User: An arginine on a target loop, surrounded by nanobody side chains, is the most distinctive residue of this site. The target is an anti-anti-sigma factor from Actinoplanes friuliensis, possibly just one domain.

Target: MVRVTVSGDVDAGTAPMLDRALQQALDQGQDRLEIDLAGVTHFSCAGLVVLVQTAERCRGDFVVVRTAAAVRRLLRVLDPPPLPSASSEGVTAELRF

Starting nanobody: EVQLVESGGGLVQAGGSLGLSCSASGLTGGLFVMGWYRQAPGKQREFVARISSSGSTDYADTVKGRFTISRDNAKNTVYLQMNSLKPEDTAVYYCSSRRLFGPAYWGQGTLVTVSS

Here is the predicted structure of the unmutated complex.
């Protein structure tokens, strides 16, 4: 399992860095990619596009383990309720914007 | 509730071909990525192929050029055409379906045996 933790604003200026980090996480070839968005303070359509593209490319599970309220509303339009127990093992990455 | 039913497994000689299908029910709301995995006795389950809701495909290196995944969104069905089969392809084949943001659902599997 690989986990990516994101904090700060996700907008058109920061989305490319998020995309690169998620591509690197996918390249590790783990069976599960977890993303923690609880620290996200702003989340635009650019961020949503990155998440959708990553989810479509993921060979294993792609799970959003925590969200902020605005992010949760956007994700519920695409995917129903989400928070399975997070794995305690694996590689973790943290992105601060 | 999501249910996945595989069919098409069986015994085939090496060099032969076999088509698998997986019918999904209960897929409500959102977009789904569908795929095939396999597990040989005593080995870990391994990725075989994936198809996104838009039709983009990805294959394990061990099956590229021999296997083709496709889907029929109107029937919620995913297919795996397996050509040039080898004894090493012998496994239980599992269909999977995953929402974009969530864990996968799994079928019960269908056995494929490739004899030399």
């Amino acid at each position: 399992m690989v986990r990516v933790t994101v904090s700060g604003d996700v907008d058109a200026g920061t989305a490319p860095m998020l995309d690169r980090a998620l591509q690197q996480a996918l390249d590790q070839g783990q069976d599960r990619l977890e993303i923690d968005l609880a620290g996200v303070t702003h989340f635009s359509c650019a961020g949503l596009v990155v998440l959708v593209q990553t989810a479509e490319r993921c060979r294993g599970d792609f799970v959003v383990v925590r969200t902020a309220a605005a992010v949760r509303r956007l994700l519920r339009v695409l995917d129903p309720p989400p928070l399975p127990s997070a794995s305690s093992e694996g590689v973790t990455a943290e992105l601060r914007f | 509730e999501v249910q996945l039913v595989e069919s098409g497994g069986g015994l085939v000689q090496a060099g032969g071909s076999l088509g698998l299908s997986c019918s999904a029910s209960g897929l409500t709301g959102g977009l789904f990525v569908m795929g095939w995995y396999r597990q040989a006795p005593g080995k870990q389950r391994e990725f075989v192929a994936r198809i996104s809701s838009s039709g983009s495909t990805d294959y394990a290196d061990t099956v590229k050029g021999r296997f083709t995944i496709s889907r029929d969104n109107a029937k919620n069905t995913v297919y795996l055409q397996m050509n040039s089969l080898k004894p090493e392809d012998t496994a239980v084949y599992y269909c999977s379906s995953r929402r974009l943001f969530g864990p996968a659902y799994w079928g019960q599997g269908t056995l494929v045996t490739v004899s030399s």

How do they meet?

Model: All structures and binding effects here are computed, not measured, and numbering is sequential along each chain. That arginine, target Arg59, pairs with binder Asp58, rests against binder Phe47 and hydrogen-bonds with binder Tyr37 and Tyr59. CDR3 reaches the neighbouring helices and strand.

User: What does Arg98Ile do in CDR3?

Model: It is predicted to impair binding severely. Arg98 hydrogen-bonds to the backbone of target Ala55, Cys58 and Gly60, where a helix ends. Isoleucine's side chain cannot donate such bonds, which may be why no reliable complex emerges.

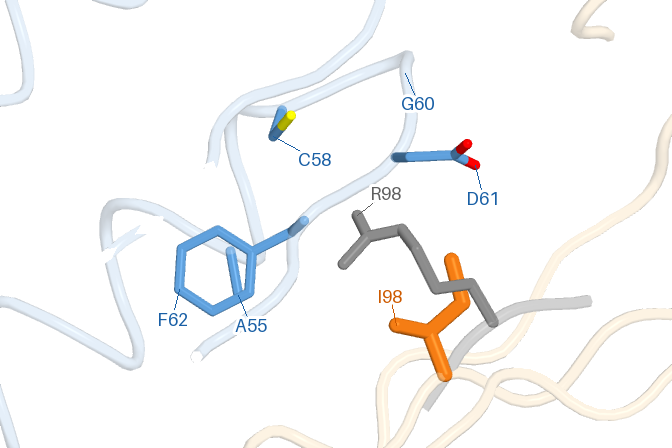
Arg98Ile near target Ala55, Cys58 and Gly60, with the old side chain gray, the new orange and target residues blue. Here and below, any dashes link polar atoms that lie close in one sampled model; only those that persist from model to model count as bonds in the text.

User: And Arg99Lys next door?

Model: This mutant is predicted to bind worse. Arg99 forms a salt bridge with target Asp79. Lysine keeps the charge, yet its placement on the target is uncertain, so the cause is unclear.

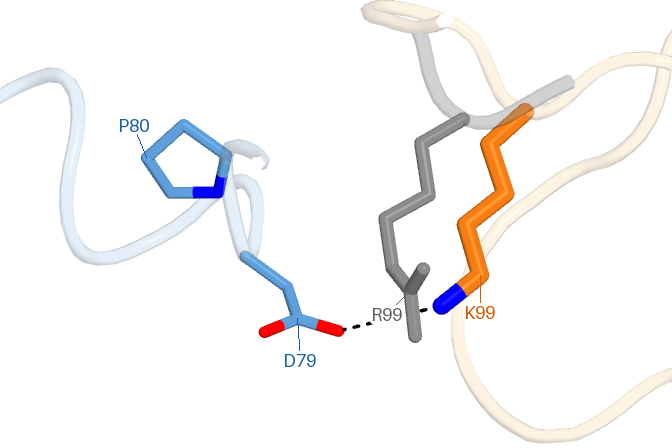
Arg99Lys near target Asp79 and Pro80.

User: What about Arg98Leu with Gly102Met?

Model: The pair comes out far behind in the prediction, with no dependable docking. Leucine removes Arg98's donors, while methionine adds bulk where Gly102 bonds backbone to backbone with target Phe62. Either could contribute.

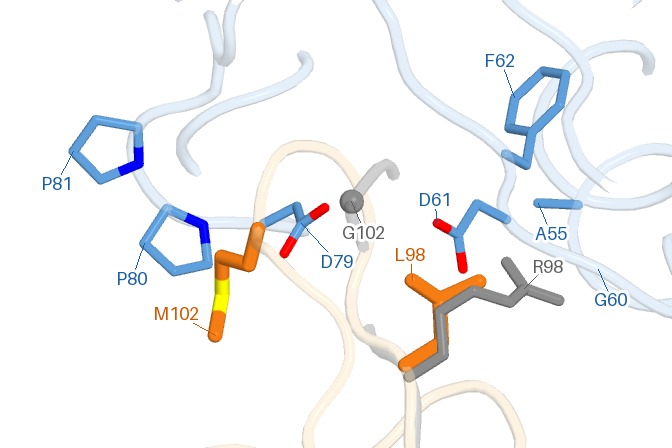
Arg98Leu and Gly102Met laid onto the reference pose, near target Ala55, Gly60 and Phe62.

User: Gly29Phe in CDR1, plus Phe101Val?

Model: Together they are predicted to be strongly deleterious, leaving the complex unresolved. Gly29 only grazes target Leu78, but Phe101 nestles among target Leu51, Val52, Phe62, Val64, Leu75 and Leu78. Valine may underfill that hydrophobic patch, though the replacements cannot be separated.

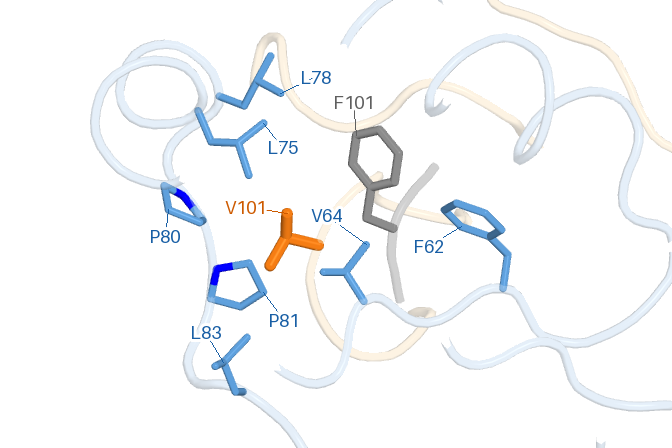
Phe101Val near target Phe62, Val64, Leu75 and Leu78.

User: How does Pro103Ser fare?

Model: It is predicted to improve binding and becomes the reference, the design that subsequent mutants build on and are compared with. Proline merely brushes target Asp61 and Val63, whereas serine hydrogen-bonds to Asp61, plausibly suiting this polar spot. Binder Leu100 and Phe101 lose some packing, and Arg99's salt bridge disappears, so that bridge seems dispensable.

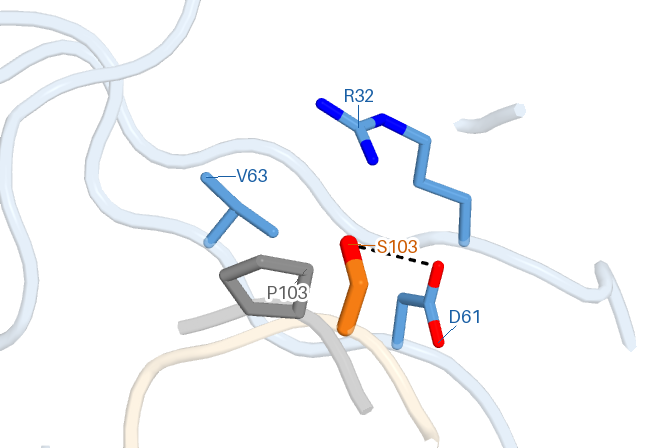
Pro103Ser near target Arg32, Asp61 and Val63.

User: And Ala104Leu on top of that?

Model: It comes out far ahead in the prediction and joins Ser103 in the reference. Leucine keeps alanine's backbone bond to target Asp61 and also covers target Gly60, whose lack of a side chain probably leaves room. Elsewhere, binder Phe32 settles against target Ala55 and Glu56, binder Ser54 replaces Ser53 in bonding to Glu56, and Leu100 and Phe101 shed some helix contact.

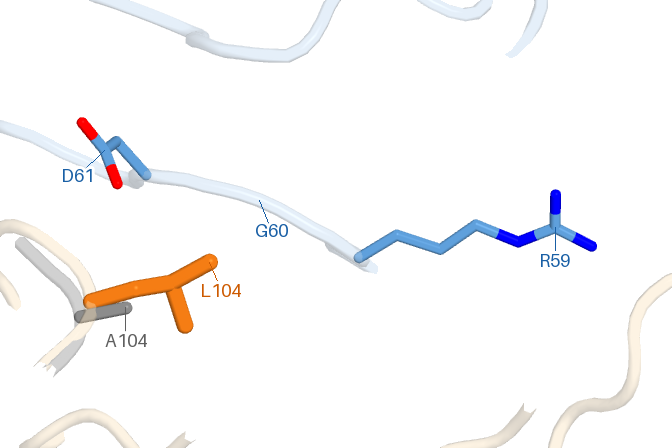
Ala104Leu near target Arg59, Gly60 and Asp61.

User: What happens with Phe101Leu and Gly102Val?

Model: The mutant is predicted to bind much worse, without a convincing arrangement. Leucine is hydrophobic but lacks the broad ring lying against target Leu51, Phe62, Val64 and Leu75. Branched valine might also disturb the backbone pairing with Phe62.

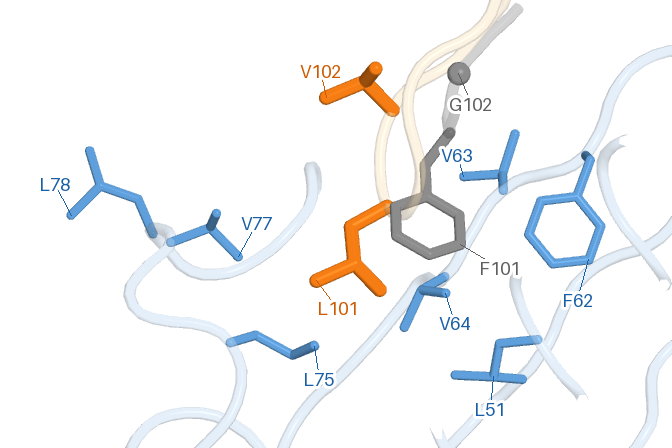
Phe101Leu and Gly102Val near target Leu51, Phe62, Val64 and Leu75.

User: Gly102Ile with Leu104Tyr?

Model: These are predicted to impair binding greatly, and no clear complex forms. Both positions make backbone bonds to the target strand, at Phe62 and Asp61 respectively. Extra bulk at either could hinder that close approach.

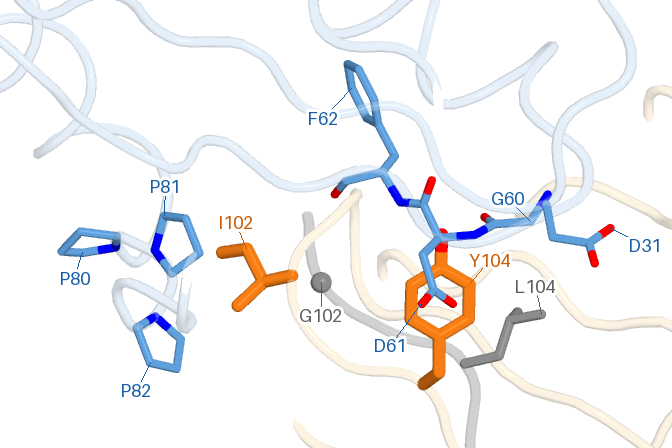
Gly102Ile and Leu104Tyr laid onto the reference pose, near target Gly60, Asp61 and Phe62.

User: What about Ser56Ile in CDR2 with Arg98Lys?

Model: That mutant comes out well behind in the prediction. Binder position 56 only skims target Glu56, before and after. Lysine keeps the bond to target Ala55 but loses those to Cys58 and Gly60, along with packing against Asp61 and Phe62. Arginine's forked, flat tip probably offers more than charge, though this pair cannot prove it.

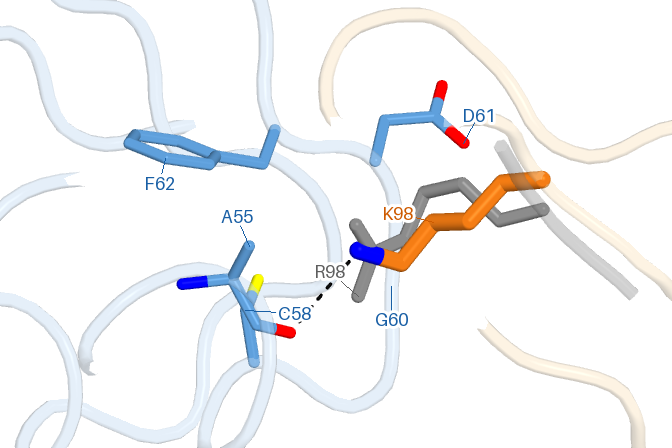
Arg98Lys near target Ala55, Cys58 and Gly60.

User: And Arg50Glu with Tyr59Ala, both in CDR2?

Model: The combination is predicted to be highly deleterious, with no trustworthy placement. Binder Arg50 donates hydrogen bonds to the backbone of target Glu56 and Arg57, which glutamate cannot do. Binder Tyr59 bonds to target Arg59 through its backbone, which alanine retains, so Arg50Glu is the likelier cause, though unconfirmed.

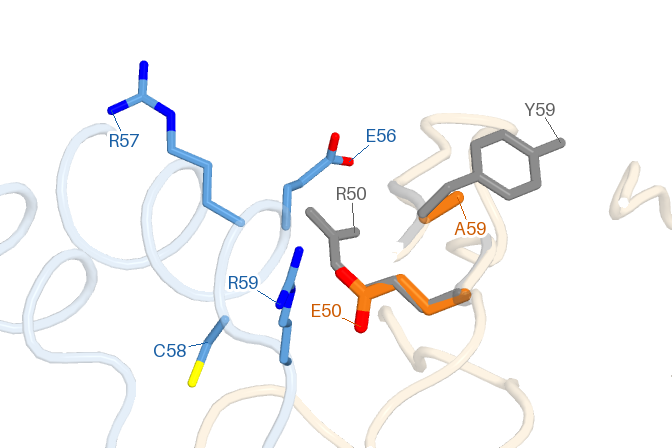
Arg50Glu and Tyr59Ala laid onto the reference pose, near target Glu56, Arg57 and Arg59.

User: Phe32Ile in CDR1, with Leu104Ala?

Model: This mutant is predicted to bind far worse. Isoleucine hardly reaches target Val52, Ala55 and Glu56, which the ring covers. Alanine has no lasting target contact, and binder Ser54 lets go of Glu56. Undoing the favorable Ala104Leu probably explains at least part of the loss.

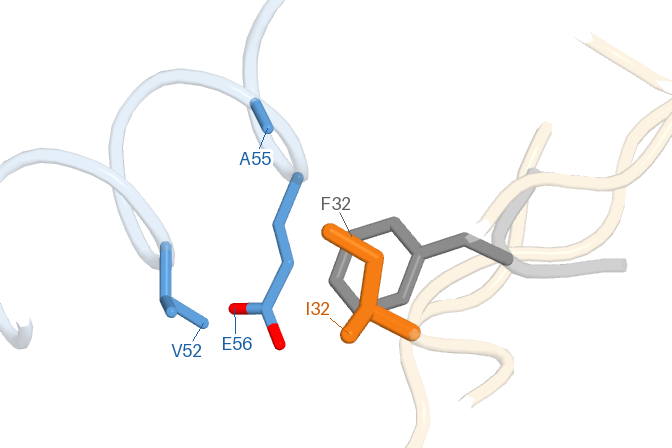
Phe32Ile near target Val52, Ala55 and Glu56.

User: What do Gly29Ser and Val33Ser do in CDR1?

Model: They are predicted to be beneficial, and both enter the reference. Gly29 has no persistent target contact, Val33 just grazes target Ala55, and neither serine holds onto the target. The contacts do not explain the gain.

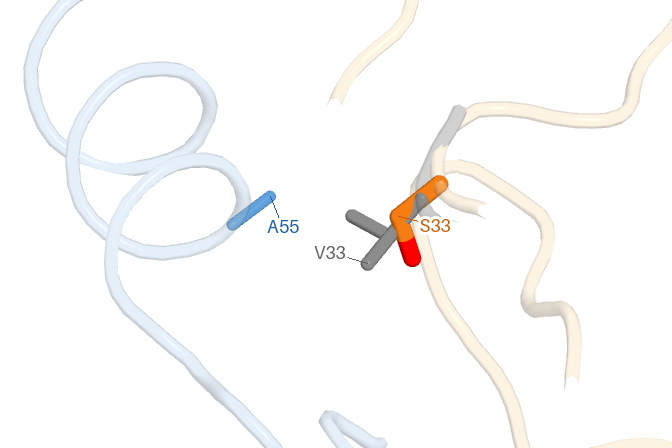
Val33Ser near target Ala55.

User: And Leu100Gly in CDR3?

Model: It is predicted to impair binding sharply. Leucine lies against target Val52, Ala55 and Leu78, while glycine only brushes Ala55. Binder Phe32 and Arg50 also lose packing, and new contacts from Ser53 and Phe101 do not compensate. This hydrophobic surface apparently needs covering.

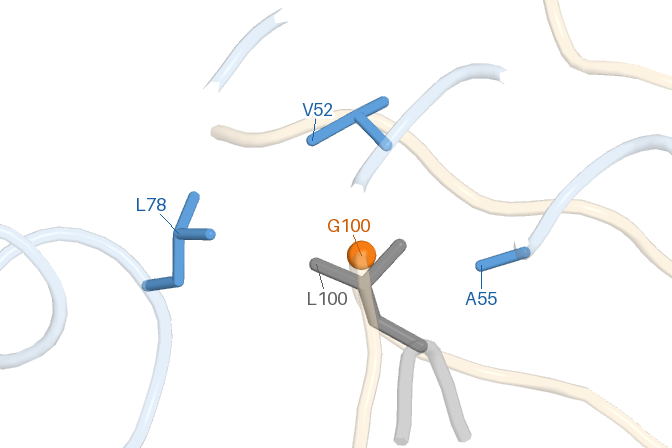
Leu100Gly near target Val52, Ala55 and Leu78.

User: Phe101Ser with Leu104Val?

Model: They come out far behind in the prediction, with the docking uncertain. Small, polar serine seems ill-suited to replace a ring against target Leu51, Phe62 and Val64, and valine may fall short of target Gly60.

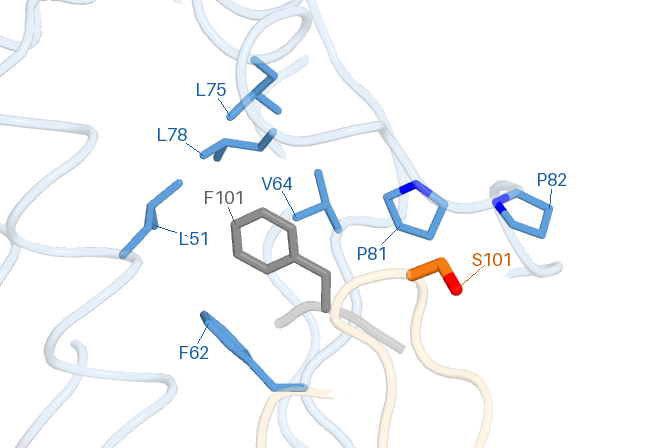
Phe101Ser laid onto the reference pose, near target Leu51, Phe62 and Val64.

User: What does Gly102Met do alone?

Model: It is predicted to be strongly deleterious. The backbone bond to target Phe62 survives, and methionine adds packing against target Pro81 and Pro84. However, binder Ser52 and Ser54 lose their bonds to target Glu56, and binder Arg50 its packing against target Arg57. The added bulk may shift the nanobody at CDR2's expense.

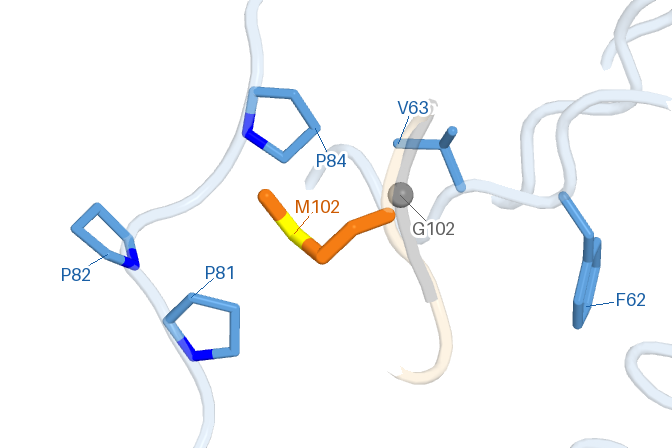
Gly102Met near target Phe62, Pro81 and Pro84.

User: And Phe101Glu with Leu104Thr?

Model: The pair is predicted to bind much worse, yielding no credible complex. Glutamate would put a charge in the hydrophobic patch that Phe101 fills, and threonine offers target Gly60 less cover than leucine. Their shares are unknown.

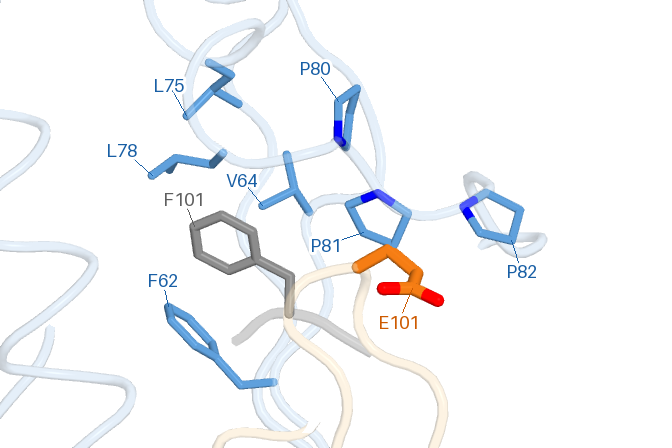
Phe101Glu laid onto the reference pose, near target Phe62, Val64 and Leu75.

User: How about Arg98Gln?

Model: It is predicted to impair binding heavily, leaving no settled pose. Glutamine can donate hydrogen bonds but is shorter and uncharged. Like the other replacements here, it probably cannot span the backbone of target Ala55, Cys58 and Gly60.

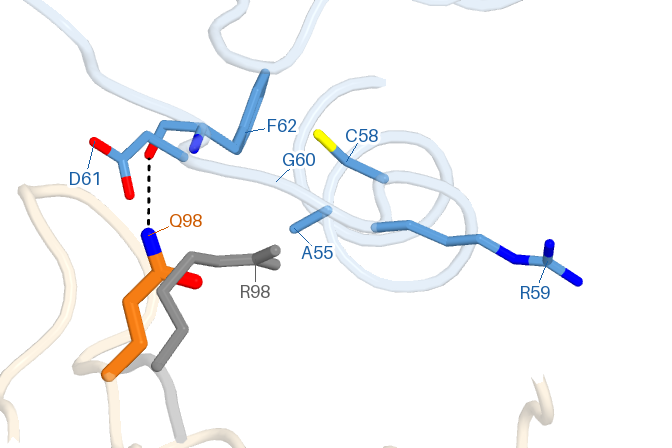
Arg98Gln near target Ala55, Cys58 and Gly60.

User: Which design is best overall?

Model: The one carrying Gly29Ser, Val33Ser, Pro103Ser and Ala104Leu is predicted to bind far better than the start, with a confidently modelled interface.

Final nanobody: EVQLVESGGGLVQAGGSLGLSCSASGLTSGLFSMGWYRQAPGKQREFVARISSSGSTDYADTVKGRFTISRDNAKNTVYLQMNSLKPEDTAVYYCSSRRLFGSLYWGQGTLVTVSS

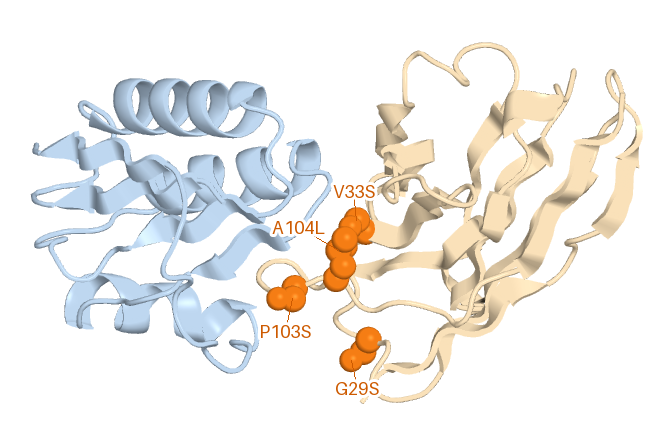
The final complex, with the target pale blue, the binder pale orange and side chains differing from the start as orange spheres.

User: What does this target want from a binder?

Model: The predictions favor arginine at binder position 98, bonding to the backbone where the target's helix ends, and probably at 50 too. They favor leucine at 100 and phenylalanine at 101 over the hydrophobic patch, although Phe101 is never replaced alone. Along the strand, they favor glycine at 102, a small hydrogen-bonding serine at 103 for target Arg32 and Asp61, and leucine at 104 over target Gly60.

Binder Phe32, Ser52 and Ser54 engage target Glu56, while binder Tyr37, Phe47, Asp58 and Tyr59 surround target Arg59, though none is tested individually. The predictions argue against replacing Arg98, putting lysine at 99, shrinking the hydrophobic side chains at the interface or adding bulk at 102.